Side-chain swaps in a nanobody against a Nitrosomonadales plasmid stabilization system protein

The starting design was a nanobody modelled against a helical surface of its target, a plasmid stabilization system protein from Nitrosomonadales. All structures and binding outcomes described here were computed, and none came from an assay.

Target: MPVRFASSAEADLLDLWLVIAEDNLTAADTVLDSIYGTAMLIGTQPEMGRARPELAEGLRSFPTKTPYNIFYLPDSDGVIVIRVLRHARDIDAEFF

Starting design: EVQLVESGGGLVQTGDSLRLSCAASGSSFDIGSAAWFRQAPGKQRELVARVLSDGSTSYADFAKVRFTISRDTAKQTVYLQMSSLRPEDTAVYYCAVLISIRGYWGQGTQVTVSS

A model of the two together, with the target as the first chain:
């Protein structure tokens, strides 16, 4: 199933990549690759993420092997990633 | 493979303007979001400006008034228009882009502002 990235997720990905790249460009690329691989996995099994109705209707989250979690919604023919946020961050519905 | 080429740097005087360009080549993809950042000798790299695929922008505090980031999707090029340049703007300027969530980093272009 197609996996798309909303502008909000795109901003999250650029921001996290830039922060990591300040210290280690190879690590920054590795983190993006890990997040992308996890997003592709979500596309094959969209229901695998934890439902987060307290944040937004239909929203699911799934942890990556990095410090970041993926937040996504169903899309017409797949899933759309809405945010990619650090797992320790305080999260509320305003992020969605 | 995608390659980024920055250009437009050089030696200028305080108060001058420069426009930096970052062109993506070898790609049938559209540039998604993009950013410029800079690194002066002995300092950490710092974000200058970014633009997202929807056109929204944000800037570092030192850049908010004097610099403008823009993108020309037809040319697959990202620009940084710099005005009222100061000696503290002396740095190597790097562009970074996301294309389908992969990050690409340019080689940098030197900007030197003399007093």
């Amino acid at each position: 199933m197609p996996v798309r990235f909303a502008s909000s997720a795109e901003a999250d990905l650029l921001d996290l990549w830039l922060v990591i790249a300040e210290d280690n460009l190879t690590a920054a690329d590795t983190v993006l690759d890990s997040i992308y691989g996890t997003a592709m996995l979500i596309g094959t099994q969209p229901e695998m993420g934890r439902a987060r109705p307290e944040l937004a209707e239909g929203l699911r989250s799934f942890p990556t092997k990095t410090p970041y979690n993926i937040f996504y919604l169903p899309d017409s023919d797949g899933v759309i990633v809405i945010r990619v946020l650090r797992h320790a961050r305080d999260i509320d519905a305003e992020f969605f | 493979e995608v390659q980024l080429v920055e250009s437009g740097g050089g030696l200028v005087q305080t108060g001058d303007s420069l426009r930096l360009s970052c062109a993506a080549s070898g790609s049938s993809f559209d540039i998604g979001s993009a950013a410029w950042f800079r690194q002066a000798p002995g300092k950490q790299r710092e974000l200058v400006a970014r633009v997202l695929s929807d056109g929204s922008t944000s800037y570092a505090d030192f850049a908010k008034v004097r610099f403008t980031i823009s993108r020309d999707t037809a040319k697959q090029t990202v620009y940084l228009q710099m005005s009222s340049l100061r000696p503290e703007d002396t740095a190597v300027y790097y562009c970074a882009v996301l294309i389908s969530i992969r990050g690409y980093w340019g080689q940098g272009t030197q900007v030197t502002v003399s007093s």

Numbering is sequential along each chain and follows no antibody scheme. The binder's CDR1 and CDR2 loops met the target between S7 and D15, while CDR3 lay over a largely hydrophobic patch that included L13, L14, W17 and Y36. In the binder's framework, F37, R45 and W105 rested on target L18, E22 and W17, respectively. Each trial made one swap in the working design, the best binder predicted up to that point.

Trial 1. S100V replaced a CDR3 serine that had no consistent contact with the target. The variant was expected to bind more weakly than the working design, and serine was kept. It could not be placed reliably on the target, so contacts did not explain the loss.

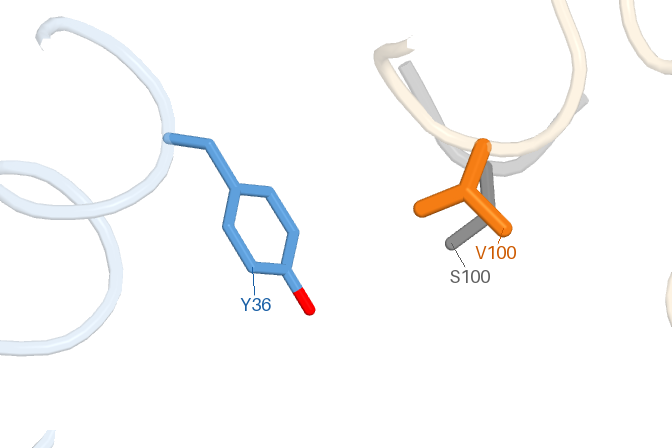
S100V near target Y36, with the old side chain gray, the new one orange and the target blue. Only one of the repeated predictions is pictured each time, with dashes for its possible hydrogen bonds; the text follows the consensus of the predictions, so the two can differ.

Trial 2. D54Y put an aromatic ring in CDR2, where aspartate had rested against target S7. Predicted association seemed to deteriorate, and the swap was dropped. No dependable pose emerged, leaving both the added bulk and the lost charge as possible causes.

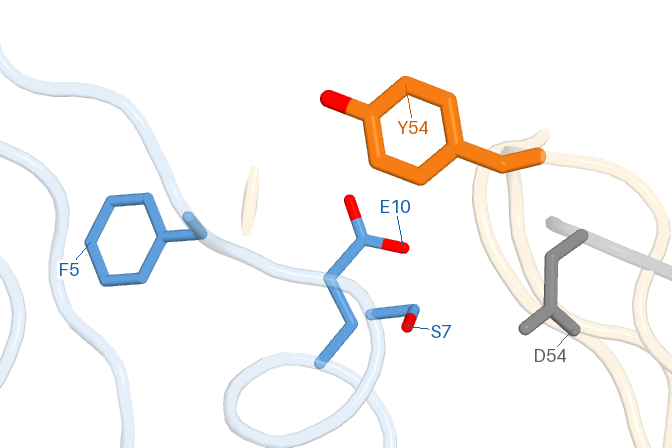
D54Y with target F5, S7 and E10.

Trial 3. D54N exchanged the same aspartate, beside target S7, for its neutral amide. This was likely detrimental to binding, and D54 stayed. The pose was again uncertain, but asparagine is close to aspartate in size, so the two swaps together suggested that the carboxylate itself mattered.

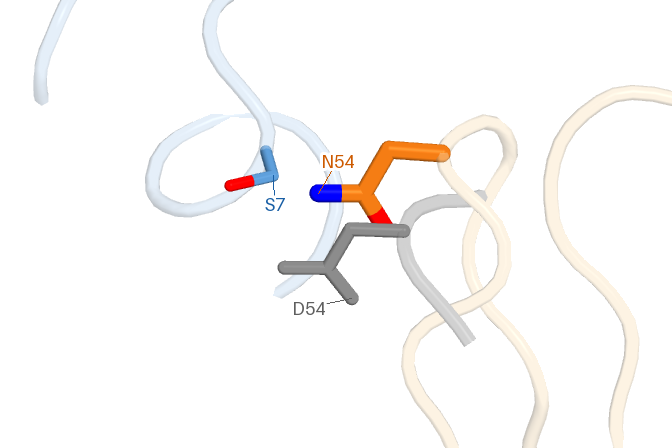
D54N beside target S7.

Trial 4. A35F enlarged a CDR1 alanine that grazed target L14 and L18. With phenylalanine in place, predicted binding fell, and the swap was discarded. The model settled on no clear arrangement. Although leucines suit a hydrophobic partner, there may have been too little room for a ring.

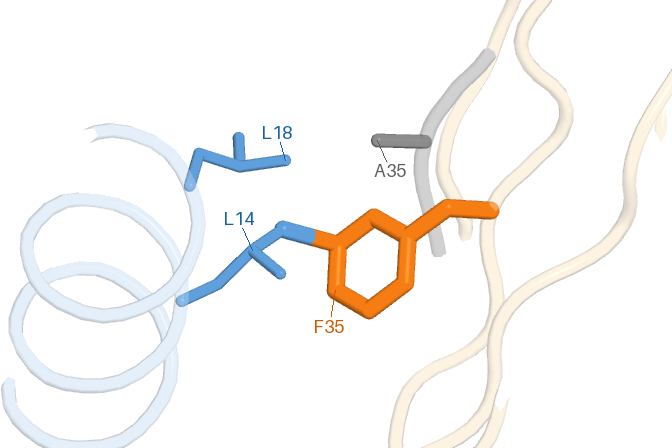
A35F with target L14 and L18.

Trial 5. G103L added a side chain to a CDR3 glycine that lightly touched target W17, D29 and L32. The variant likely ranked alongside the working design as a binder, and glycine was retained. Leucine packed against target W17, as did binder F37, and binder L98 reached target E10. However, binder R50 left target L14 and binder R102 lost its salt bridge to target D33, which may have offset the gains.

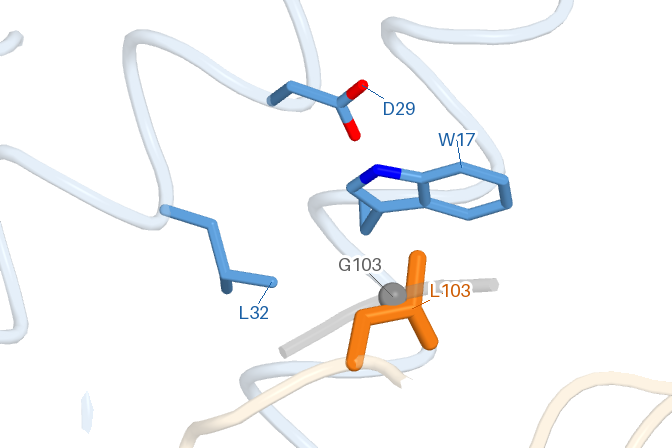
G103L with target W17, D29 and L32.

Trial 6. G32Y replaced a CDR1 glycine in marginal contact with target E10. Modelled engagement of the target persisted about unchanged, and the swap was not adopted. Tyrosine found no lasting partner, which probably accounted for the neutral result, while binder R50 shifted its packing from target L14 to A11.

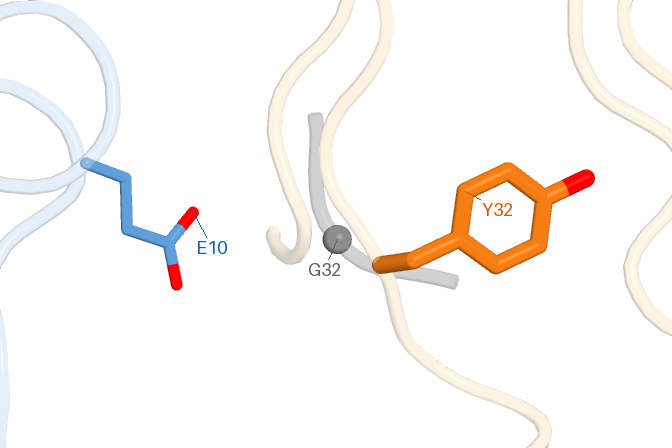
G32Y near target E10.

Trial 7. A34P introduced proline at a CDR1 alanine that brushed target L14. Weaker binding was expected than for the working design, which kept alanine. No reliable complex was obtained. Proline restricts the backbone and removes an amide hydrogen, so it may have distorted the base of the loop.

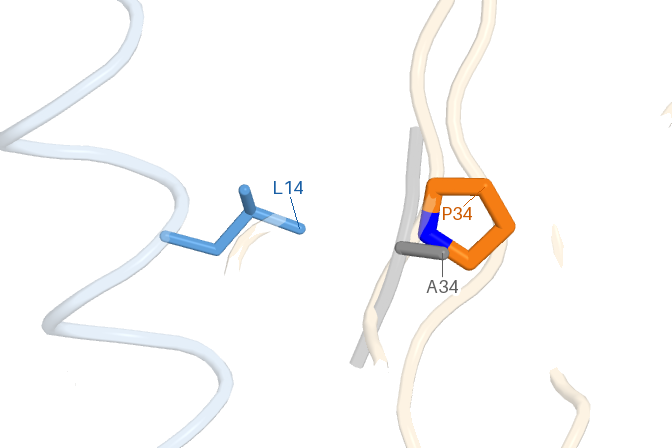
A34P beside target L14.

Trial 8. S33W put tryptophan in place of the CDR1 serine lying against target E10. Association appeared to worsen in the prediction, and serine stayed. The variant's placement was uncertain, but a large ring plausibly fitted poorly where a small polar group had met the glutamate.

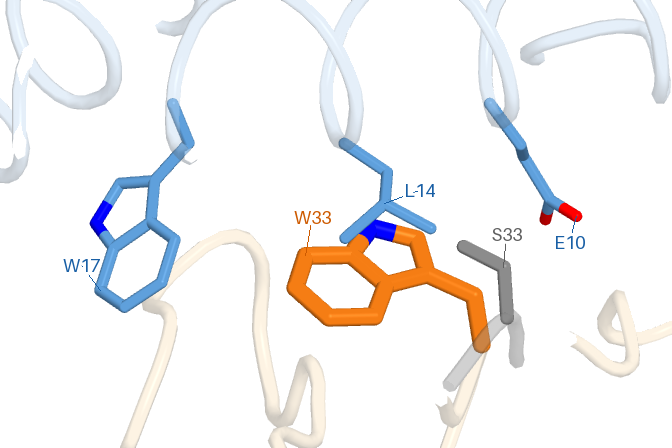
S33W with target E10, L14 and W17.

Trial 9. A35W returned to the alanine at the edge of target L14 and L18. The swap was likely harmful to binding and was set aside. Like phenylalanine, tryptophan gave no trustworthy pose, supporting the inference that this position had little spare room.

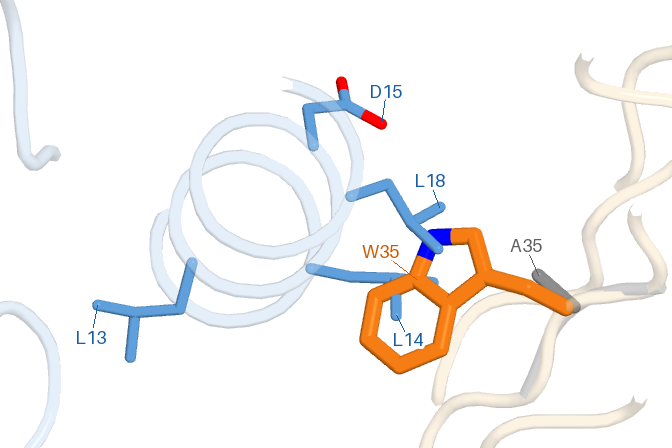
A35W laid onto the working design's pose, with target L13, L14, D15 and L18.

Trial 10. S53H replaced a CDR2 serine that hydrogen-bonded to target E10 through both backbone and side chain. Computed binding fell, and serine was kept. No convincing pose was found, though the larger imidazole may have been unable to reproduce the hydroxyl's close approach to the carboxylate.

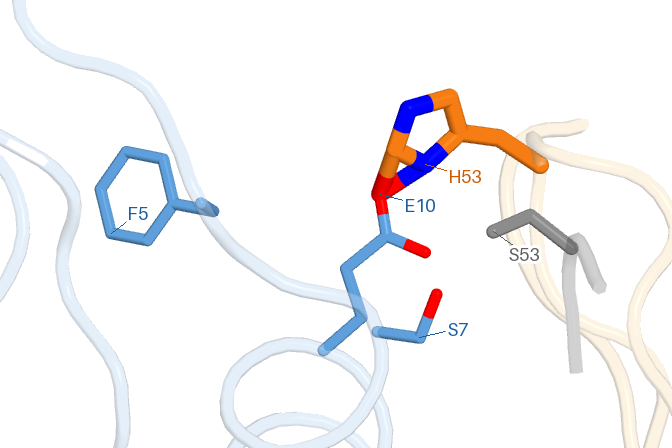
S53H with target F5, S7 and E10.

Trial 11. L52Q placed a polar amide in CDR2, where leucine had packed against target A11. The variant likely ranked above the working design as a binder and took its place. Glutamine kept the A11 contact, packed against target S7, and hydrogen-bonded to S7 and the backbone of target S8, which probably suited this partly polar site better. Elsewhere, binder R45 gained a salt bridge to target E22, and binder S33 and A96 met target L14 and L18, respectively. Binder R50 lost its packing on L14, and binder S53 its backbone bond to target E10.

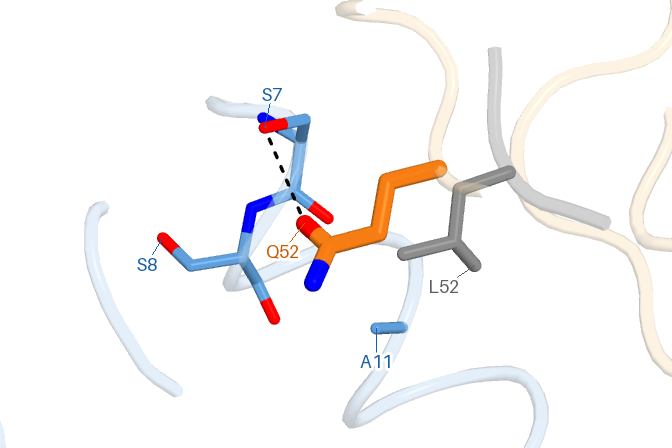
L52Q with target S7, S8 and A11.

Trial 12. R102K, made in the design now carrying Q52, changed the CDR3 arginine that formed a salt bridge with target D33. Predicted engagement remained much the same, and arginine was retained. Lysine lost the bridge and only skimmed target L32, while binder I101 picked up target L13. Either the bridge contributed little or the added packing may have compensated.

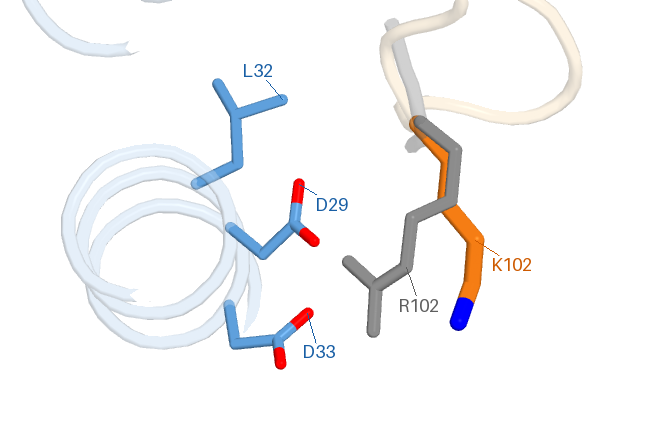
R102K with target D29, L32 and D33.

Trial 13. A96L enlarged a CDR3 alanine that sat against target L18. The variant was expected to bind less tightly and was not carried forward. Its position on the target was unresolved. The methyl group may already have filled the available space.

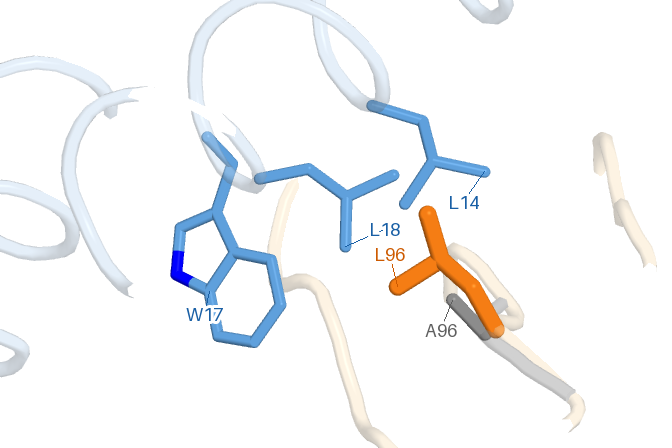
A96L laid onto the working design's pose, with target L14, W17 and L18.

Trial 14. G103T replaced the CDR3 glycine, then in faint contact with target W17 and L32. Modelled association seemed to deteriorate sharply, and glycine stayed. There was no reliable pose to inspect. Since leucine had been tolerated here earlier, size alone was an unlikely cause, and threonine's branching next to the backbone or its hydroxyl was more plausible.

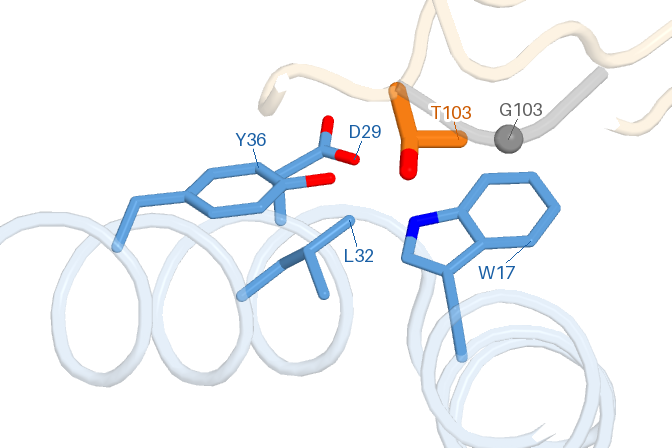
G103T with target W17, D29, L32 and Y36.

Trial 15. I101R put a long, charged side chain in CDR3, where isoleucine had packed against target Y36. The swap was predicted to be strongly beneficial for binding and entered the working design. Arginine kept Y36 and extended to target M40, so its reach and its flat guanidinium group, which pairs well with aromatic rings, may have helped. Binder A96 also gained target L14, while the Q52 hydrogen bond and D54 packing to target S7 were lost.

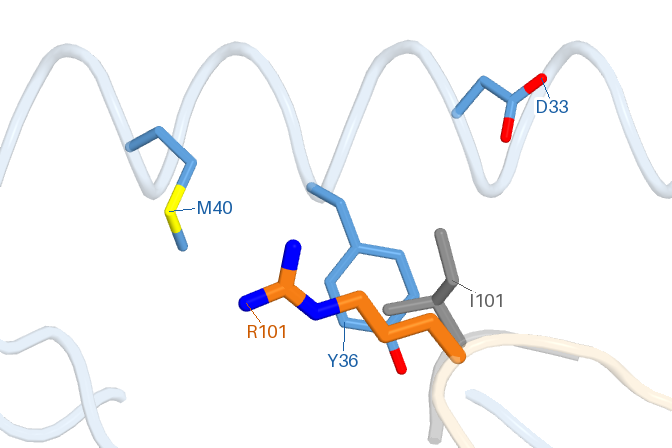
I101R with target D33, Y36 and M40.

Trial 16. R50Y, made in the design carrying Q52 and R101, replaced the CDR2 arginine salt-bridged to target D15. With tyrosine in place, predicted binding fell steeply, and arginine was kept. The variant could not be positioned with confidence. Leaving D15 without its positive partner was a probable cause.

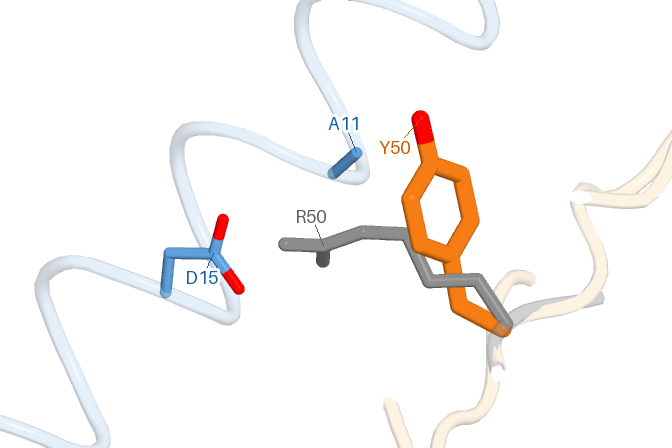
R50Y laid onto the working design's pose, with target A11 and D15.

Trial 17. L98I moved the branch point of a CDR3 side chain that lay on target L13 and L14. The variant likely ranked below the working design as a binder, so leucine remained. Isoleucine touched the same two residues, and the contacts did not explain the difference.

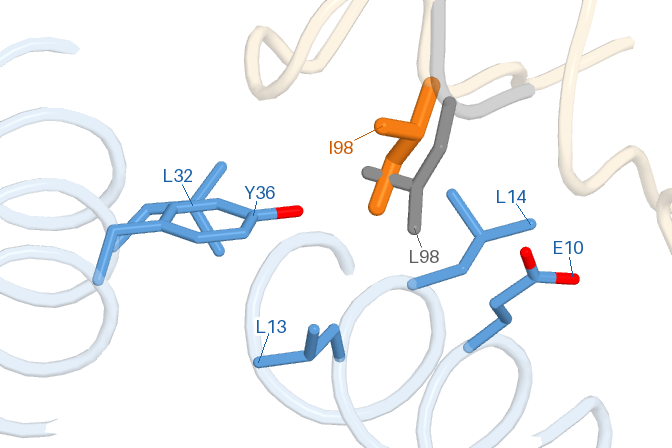
L98I with target E10, L13, L14, L32 and Y36.

The best design overall carried L52Q and I101R. It was predicted to bind far better than the starting design, and its interface was modelled with moderate confidence.

Final design: EVQLVESGGGLVQTGDSLRLSCAASGSSFDIGSAAWFRQAPGKQRELVARVQSDGSTSYADFAKVRFTISRDTAKQTVYLQMSSLRPEDTAVYYCAVLISRRGYWGQGTQVTVSS

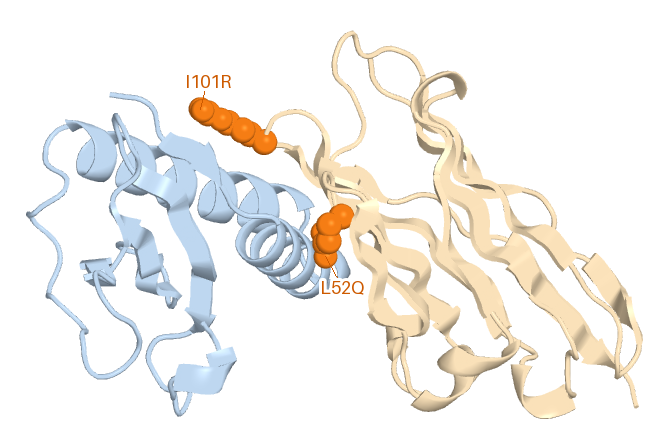
The whole final complex, with the target pale blue, the binder pale orange and the side chains changed by L52Q and I101R as orange spheres.

The predictions favored a binder that covered the target's hydrophobic L13, L14, W17 and L18 with the nonpolar side chains of F37, A96, L98 and W105, and surrounded them with polar partners. Glutamine at binder position 52 suited target S7 and A11, and arginine at 101 spanned target Y36 and M40. Small serines at 33 and 53 met target E10, and aspartate at 54 hydrogen-bonded to S7. Binder R45, R50 and R102 paired with target E22, D15 and D33, respectively. Of these, R50 appeared important, whereas position 102 tolerated lysine.

The predictions disfavored bulky replacements at binder positions 33, 35, 53 and 96, proline at 34, and removal of the charge at 50 or 54. They also disfavored the side chains branched next to the backbone that were tried at 98, 100 and 103. On this surface they favored keeping the small central residues small and placing long, flexible polar side chains at 52 and 101.